A minibinder for an actinomycete metal-binding protein

The starting design was a helical minibinder of 63 residues, lying across several loops and helices of its target, a mycothiol-dependent maleylpyruvate isomerase metal-binding domain-containing protein from Actinomycetes. All structures and binding effects here were computed, and none was tested experimentally.

Target sequence: MSDWMDDGTRLVLRAIDELPGDAFDAPTLLPGWTRRHLVAHLHYNAEALRRLLSWARTGVESRMYESAEHRAAEIEAGAKLPVPELRRLVHDSADALAADVAALPADAWANEVVTAQGRTVPATEIVWMRTREVAVHAVDLDCGVGFEDLPADLVEALIADALRRRTAQGHGPALARWLTGRAYQAPELGPWL

Starting binder: MTLEEFKKEVIETAAEISEGKTDEELDEELLAVMKALGIPSWEALFENEDHRNKLRGQFETYD

Computed backbone of the complex, before any changes:
Amino acid sequence: MSDWMDDGTRLVLRAIDELPGDAFDAPTLLPGWTRRHLVAHLHYNAEALRRLLSWARTGVESRMYESAEHRAAEIEAGAKLPVPELRRLVHDSADALAADVAALPADAWANEVVTAQGRTVPATEIVWMRTREVAVHAVDLDCGVGFEDLPADLVEALIADALRRRTAQGHGPALARWLTGRAYQAPELGPWL
Amino acid sequence: MTLEEFKKEVIETAAEISEGKTDEELDEELLAVMKALGIPSWEALFENEDHRNKLRGQFETYD
């Protein structure tokens, strides 16, 4: 798990570092998001996860975001920052998050926190949450990184995570038909809007 | 599709990824998110694909 978070972090930060400044305005694979939005999000996500680690360490509630509105507003504001500042912020917060993970006392990992989506989880979930963020968003940058560039066991873990969510949403039979070869096309899993 | 049908679908989608919120709470939260994105109303969201894409981006990030 921690090796995956480190690997994904290095991958996404290298991809960001290699983008020229004028390429930050280009779209990503996420609808309506430029690379500026995605880099800003990766920064604020790291800071949000640091708040959950602080909560696990101290027992004092510290939510990922004040509200969904505040999360959206800070990403929009962050997307307007100068590129050199976006580079500095995303590196500094990734480093700070890694330091907080390394420093968390062993007995605090079982303490429960609440995610932005309202799920109560042990602090161990924070490492997976960041791993998923950095791994999938490295692909979303649309800069030549694909799932082929991730460790195969991480790809398997991402698939298992996605299947658990889609099965809970009622898509299990359609996915089973496709994945066993009883249907030749991927199922329509529903539109976002 | 009508505006009311569209709004119902958006709220149902948001409910799938948010635990413990009523449709009324999701309506209020979505309007607040739209305001932060510069989207003034449900009608503006319904009528403009760029507005819909901005909101979709918020849902397609994990955390």

The binder's first and fourth helices gathered around target W192 and L193, with the fourth also reaching target P31 and R71. Its second helix followed the target helix from A68 to E76. Its tail, residues 61 to 63, hydrogen-bonded to target Y65, R71, Q117 and E133. Each trial was compared with the baseline, meaning the best design so far.

Trial 1 made two substitutions in the fourth helix, L55A and R56H. Both original residues rested on target L193, and R56 also met target P31. Predicted binding was greatly reduced. A55 hardly reached L193, H56 kept only P31, and the tail lost its hydrogen bond to target Q117. The shorter side chains probably left L193 poorly covered, though neither could be blamed alone.

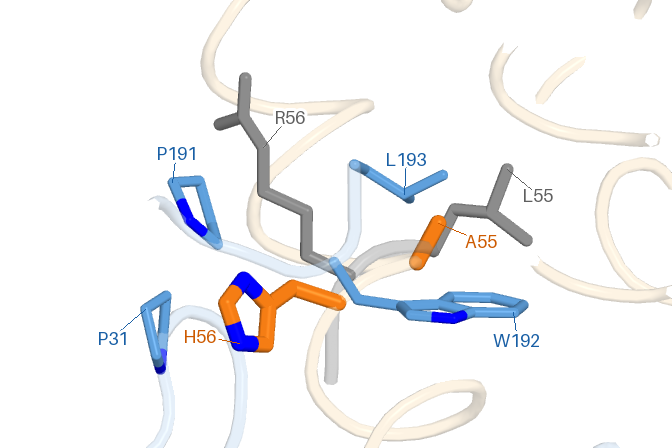
L55A and R56H near target P31, P191, W192 and L193, with old side chains gray, new ones orange and target residues blue. Only one of the repeated predictions is pictured each time, with dashes for its possible hydrogen bonds; only those that persist from model to model count as bonds in the text.

Trial 2 combined L55E, at the leucine against target L193, with Q58G, at a glutamine that hydrogen-bonded to target R71 and touched A72. The variant ranked far worse, and the model could not place it reliably. A charge beside a hydrophobic residue and a flexible glycine within a helix were both plausible causes.

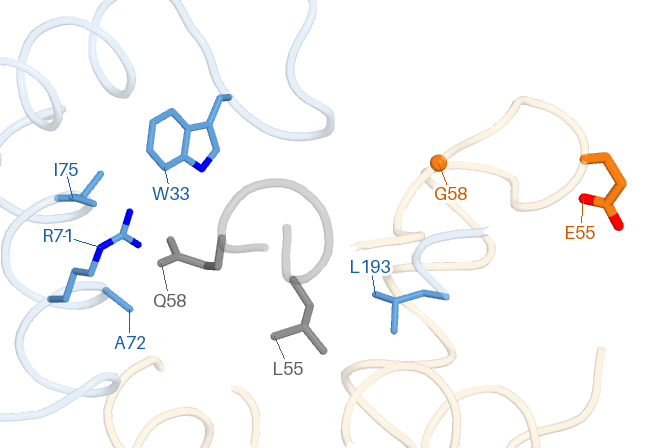
L55E and Q58G, overlaid on the baseline pose, with target W33, R71, A72, I75 and L193.

Trial 3 tested V10G in the first helix and L55I in the fourth, changing two residues that leaned on target L193. The modelled interaction got weaker. I55 still touched L193 and added target W192, as did binder F6, but G10 only grazed W192. Losing the valine's packing may have been the cost, although the isoleucine's effect was not separated.

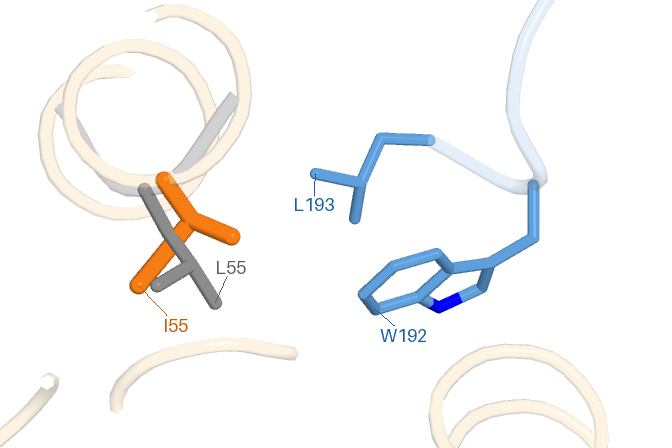
L55I beside target W192 and L193.

Trial 4 paired R52D with L55E. Binder R52 only brushed target L193, while L55 sat against it. By the model, this variant was much less likely to bind, and no dependable pose emerged. Both trials containing L55E ended this way, suggesting that a carboxylate suited this nonpolar patch poorly, though it was never tried alone.

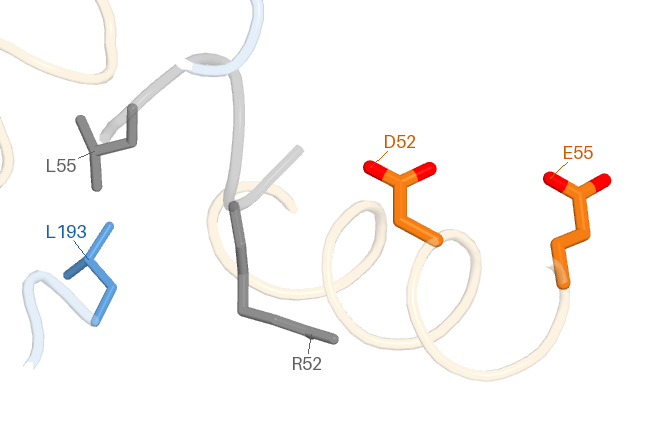
R52D and L55E, overlaid on the baseline pose, with target L193.

Trial 5 introduced E60L and D63G. In the fourth helix, E60 lay against target P31 and W192. At the tail's tip, D63 touched target M129 and formed a salt bridge with R132, close to the negatively charged E133. Predicted binding improved, and both substitutions entered the baseline. L60 settled among target L30, P31 and L193, while G63 kept the backbone hydrogen bonds to target Y65, R71 and E133. The gain could have come from a better hydrophobic match, relief of charge repulsion, or both.

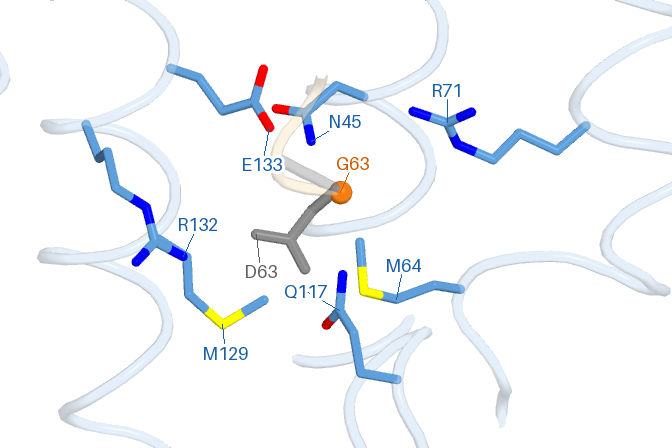
D63G among target N45, M64, R71, Q117, M129, R132 and E133.

Trial 6 made L37Y and G63M. L37, in the second helix, touched target E76, and G63 held on through its backbone. Predicted binding was essentially unchanged, so the baseline stayed. Y37 added target A72, and M63 lay against target R71, A116 and Q117 while still making backbone hydrogen bonds. Binder Q58, however, lost its hold on target R71 and A72, so gains and losses may have cancelled.

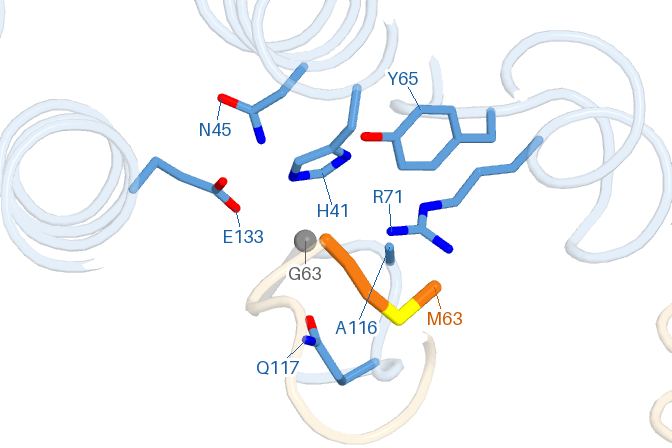
G63M among target H41, N45, Y65, R71, A116, Q117 and E133.

Trial 7 was A32P, at a second-helix alanine facing target E69. The result was expected to be a weaker binder. P32 still met E69, but distant contacts shifted: binder T13 left target W192, and binder E19 lost its backbone hydrogen bond to target Q117 while gaining a salt bridge with R165. Proline cannot donate a helical hydrogen bond, so it probably distorted the helix and changed how the binder sat.

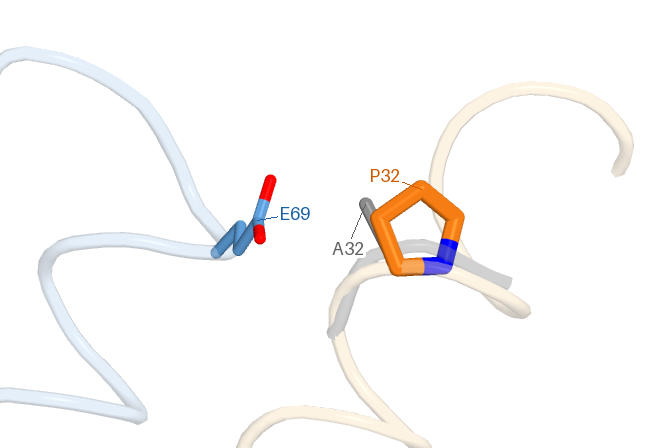
A32P beside target E69.

Trial 8 tested Q58W, replacing the fourth-helix glutamine that hydrogen-bonded to target R71 and touched A72. The modelled interaction got stronger, and this became the baseline. The tryptophan gave up that hydrogen bond but spread across target W33, A68, R71 and A72. Elsewhere, binder E9 and K54 gained hydrogen bonds to target W192 and G32, respectively. The broad ring likely engaged this surface more fully than glutamine had.

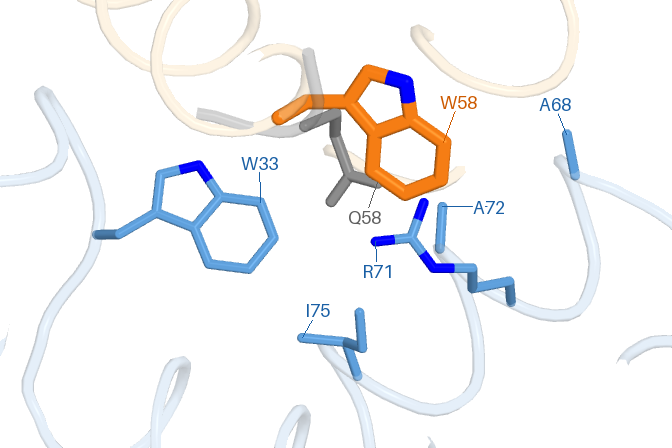
Q58W among target W33, A68, R71, A72 and I75.

Trial 9 made L37I, where the leucine now touched target A72 and E76. It ranked about the same and was not kept. I37 retained only E76, and binder K54 lost hydrogen bonds to target G32 and H37, suggesting that those bonds were dispensable here.

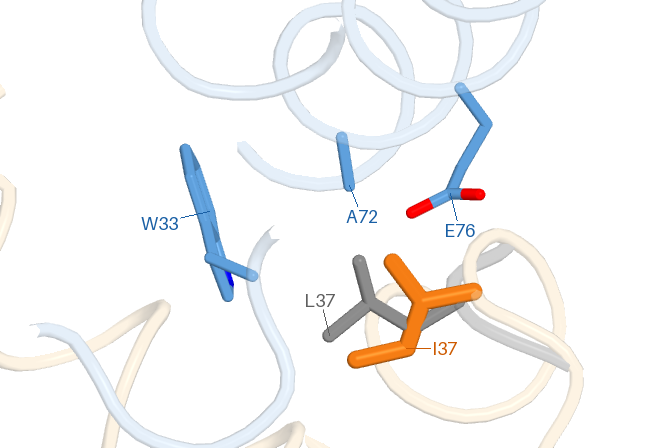
L37I near target W33, A72 and E76.

Trial 10 returned to the alanine against target E69 with A32L. Predicted binding held level, leaving the baseline in place. Leucine touched the same glutamate and nothing new. Since alanine and leucine both suit helices, this supported the idea that proline's drawback lay in the backbone.

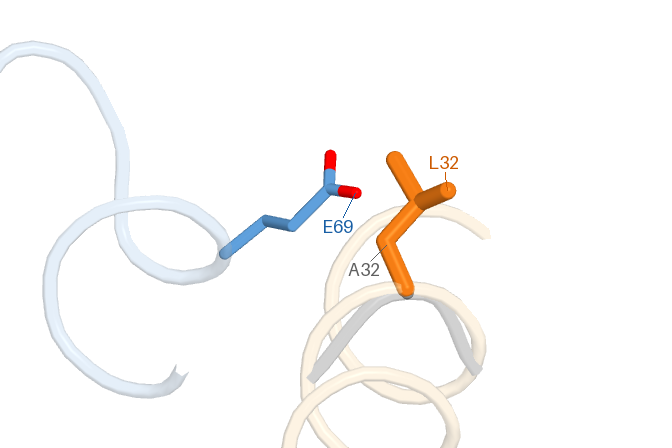
A32L beside target E69.

Trial 11 tried E9L in the first helix, where the glutamate contacted target P191 and W192 and hydrogen-bonded to the latter. By the model, the variant was about as likely to bind, and E9 stayed. L9 touched only W192, and binder R52 and R56 lost contacts nearby. Nonpolar packing on the ring may have made up the difference.

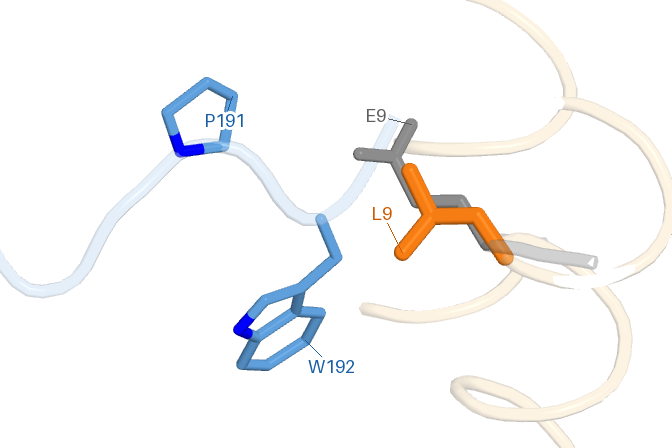
E9L beside target P191 and W192.

Trial 12 combined V33F and N53M. V33, in the second helix, met target A68, and N53, in the fourth, met target P31. The modelled interaction became much weaker. Both new residues kept those partners and F33 added target A72, but binder E29 lost A68, and binder A36 shifted from target A72 and A73 to E69. The bulky ring may have pushed the two facing helices out of alignment, though the methionine could also have contributed.

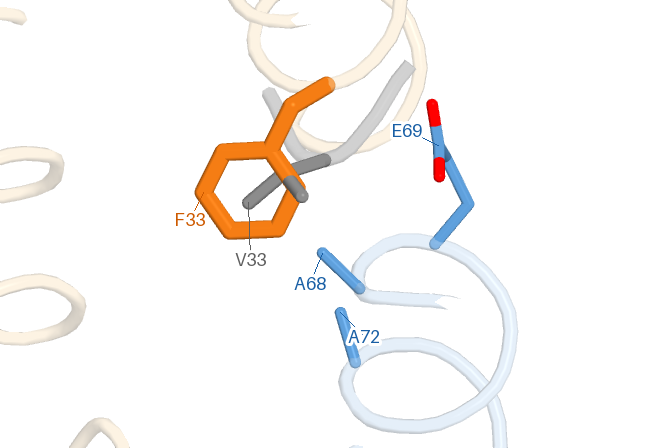
V33F near target A68, E69 and A72.

Trial 13 made W58D, replacing the ring that spanned target W33, A68, R71 and A72. Predicted binding was about the same, and tryptophan remained in the baseline. D58 lost that packing but formed a salt bridge with R71. Charge pairing apparently served this site about as well as a broad aromatic contact.

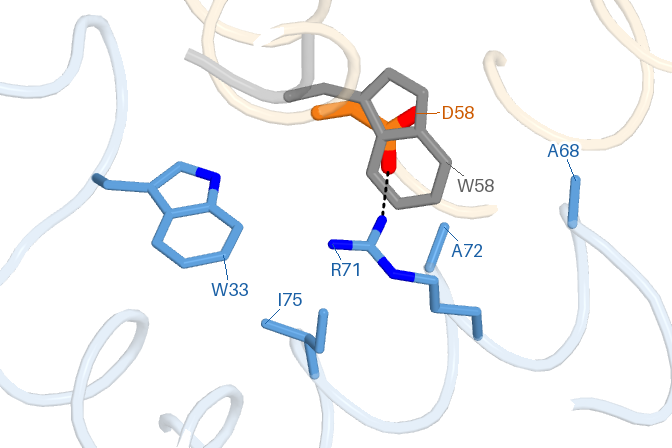
W58D among target W33, A68, R71, A72 and I75.

Trial 14 changed the same tryptophan with W58V and added T13V, at a first-helix threonine touching target W192 and L193. The pair ranked worse. V13 kept both partners, whereas V58 only skimmed target W33 and R71. Position 58 was the likelier cause, because valine offered neither tryptophan's reach nor aspartate's charge, but the substitutions were not tested separately.

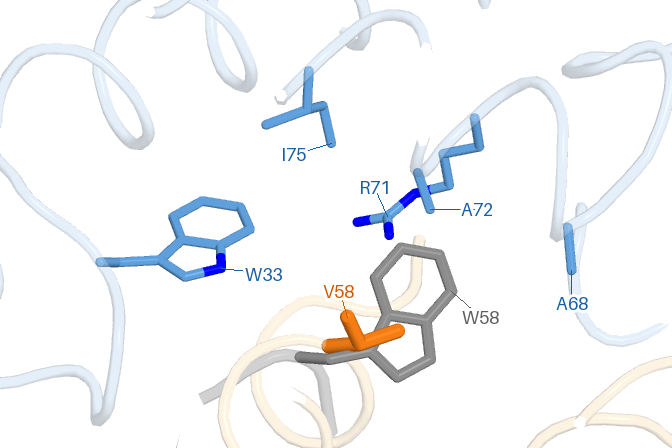
W58V among target W33, A68, R71, A72 and I75.

Trial 15 paired E16N with F59V. E16, in the first helix, rested on target Q169, and F59, in the fourth, covered target W192 and L193. Predicted binding was reduced. N16 scarcely reached Q169, V59 kept just a faint contact with W192, and binder E9 lost its hydrogen bond there. Both replacements were probably too short to maintain the packing, and either could explain the drop.

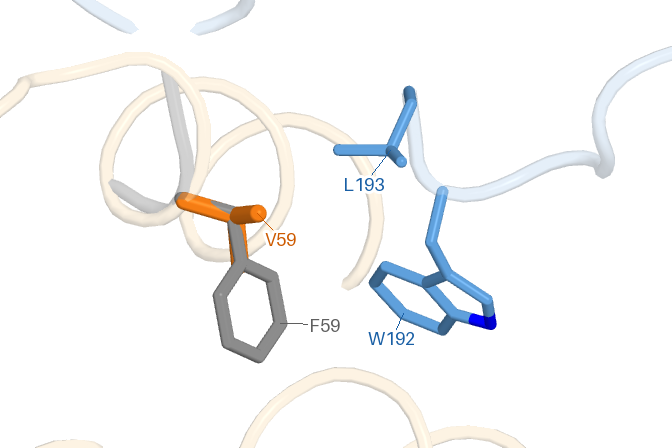
F59V beside target W192 and L193.

Trial 16 made E29R and A32P in the second helix, where the original residues touched target A68 and E69, respectively. This variant was expected to be a much weaker binder. R29 found no stable partner, while P32 stayed on E69. Binder L60 left target L193, and binder E19 traded its backbone bond to target Q117 for a salt bridge with R119. Proline probably disturbed the helix again, and the arginine may have added to the loss.

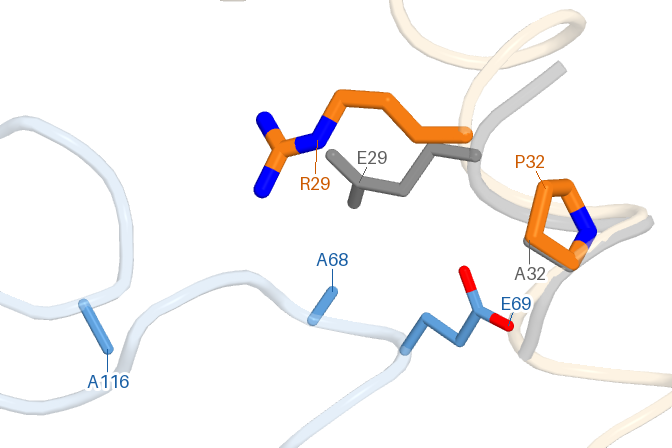
E29R and A32P with target A68, E69 and A116.

The best design was the one from trial 8, carrying Q58W, E60L and D63G. It ranked far better than the start, and its interface was predicted with confidence.

Final binder: MTLEEFKKEVIETAAEISEGKTDEELDEELLAVMKALGIPSWEALFENEDHRNKLRGWFLTYG

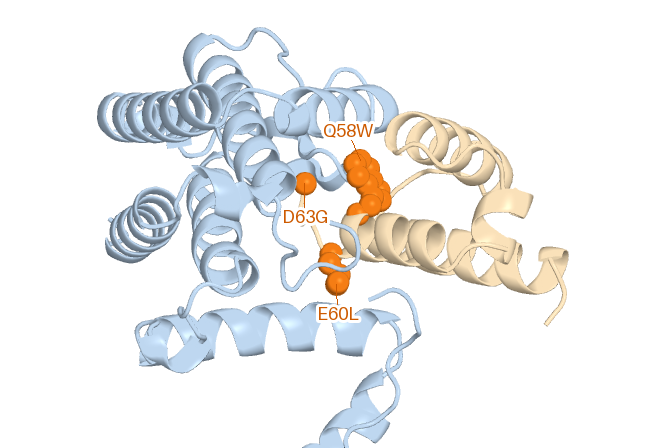
The whole final complex, with the target pale blue, the binder pale orange and the Q58W, E60L and D63G substitutions as orange spheres.

Overall, the predictions favored a binder that enclosed target W192 and L193 in substantial hydrophobic side chains, with V10, L55 and F59 around them and L60 extending to target L30. At binder position 58, they favored either a broad aromatic ring across target W33 and R71 or an acid paired with R71. The tail held on largely through backbone hydrogen bonds, and the better-ranked designs had an uncharged residue at position 63, near target E133. Binder positions 9, 32 and 37 tolerated some variety.

The clearest thing to avoid, by the model, was proline at position 32 in the second helix. Paired substitutions also argued, less directly, against a negative charge at binder position 55, a bulky ring at 33, and smaller side chains around the target's W192 and L193.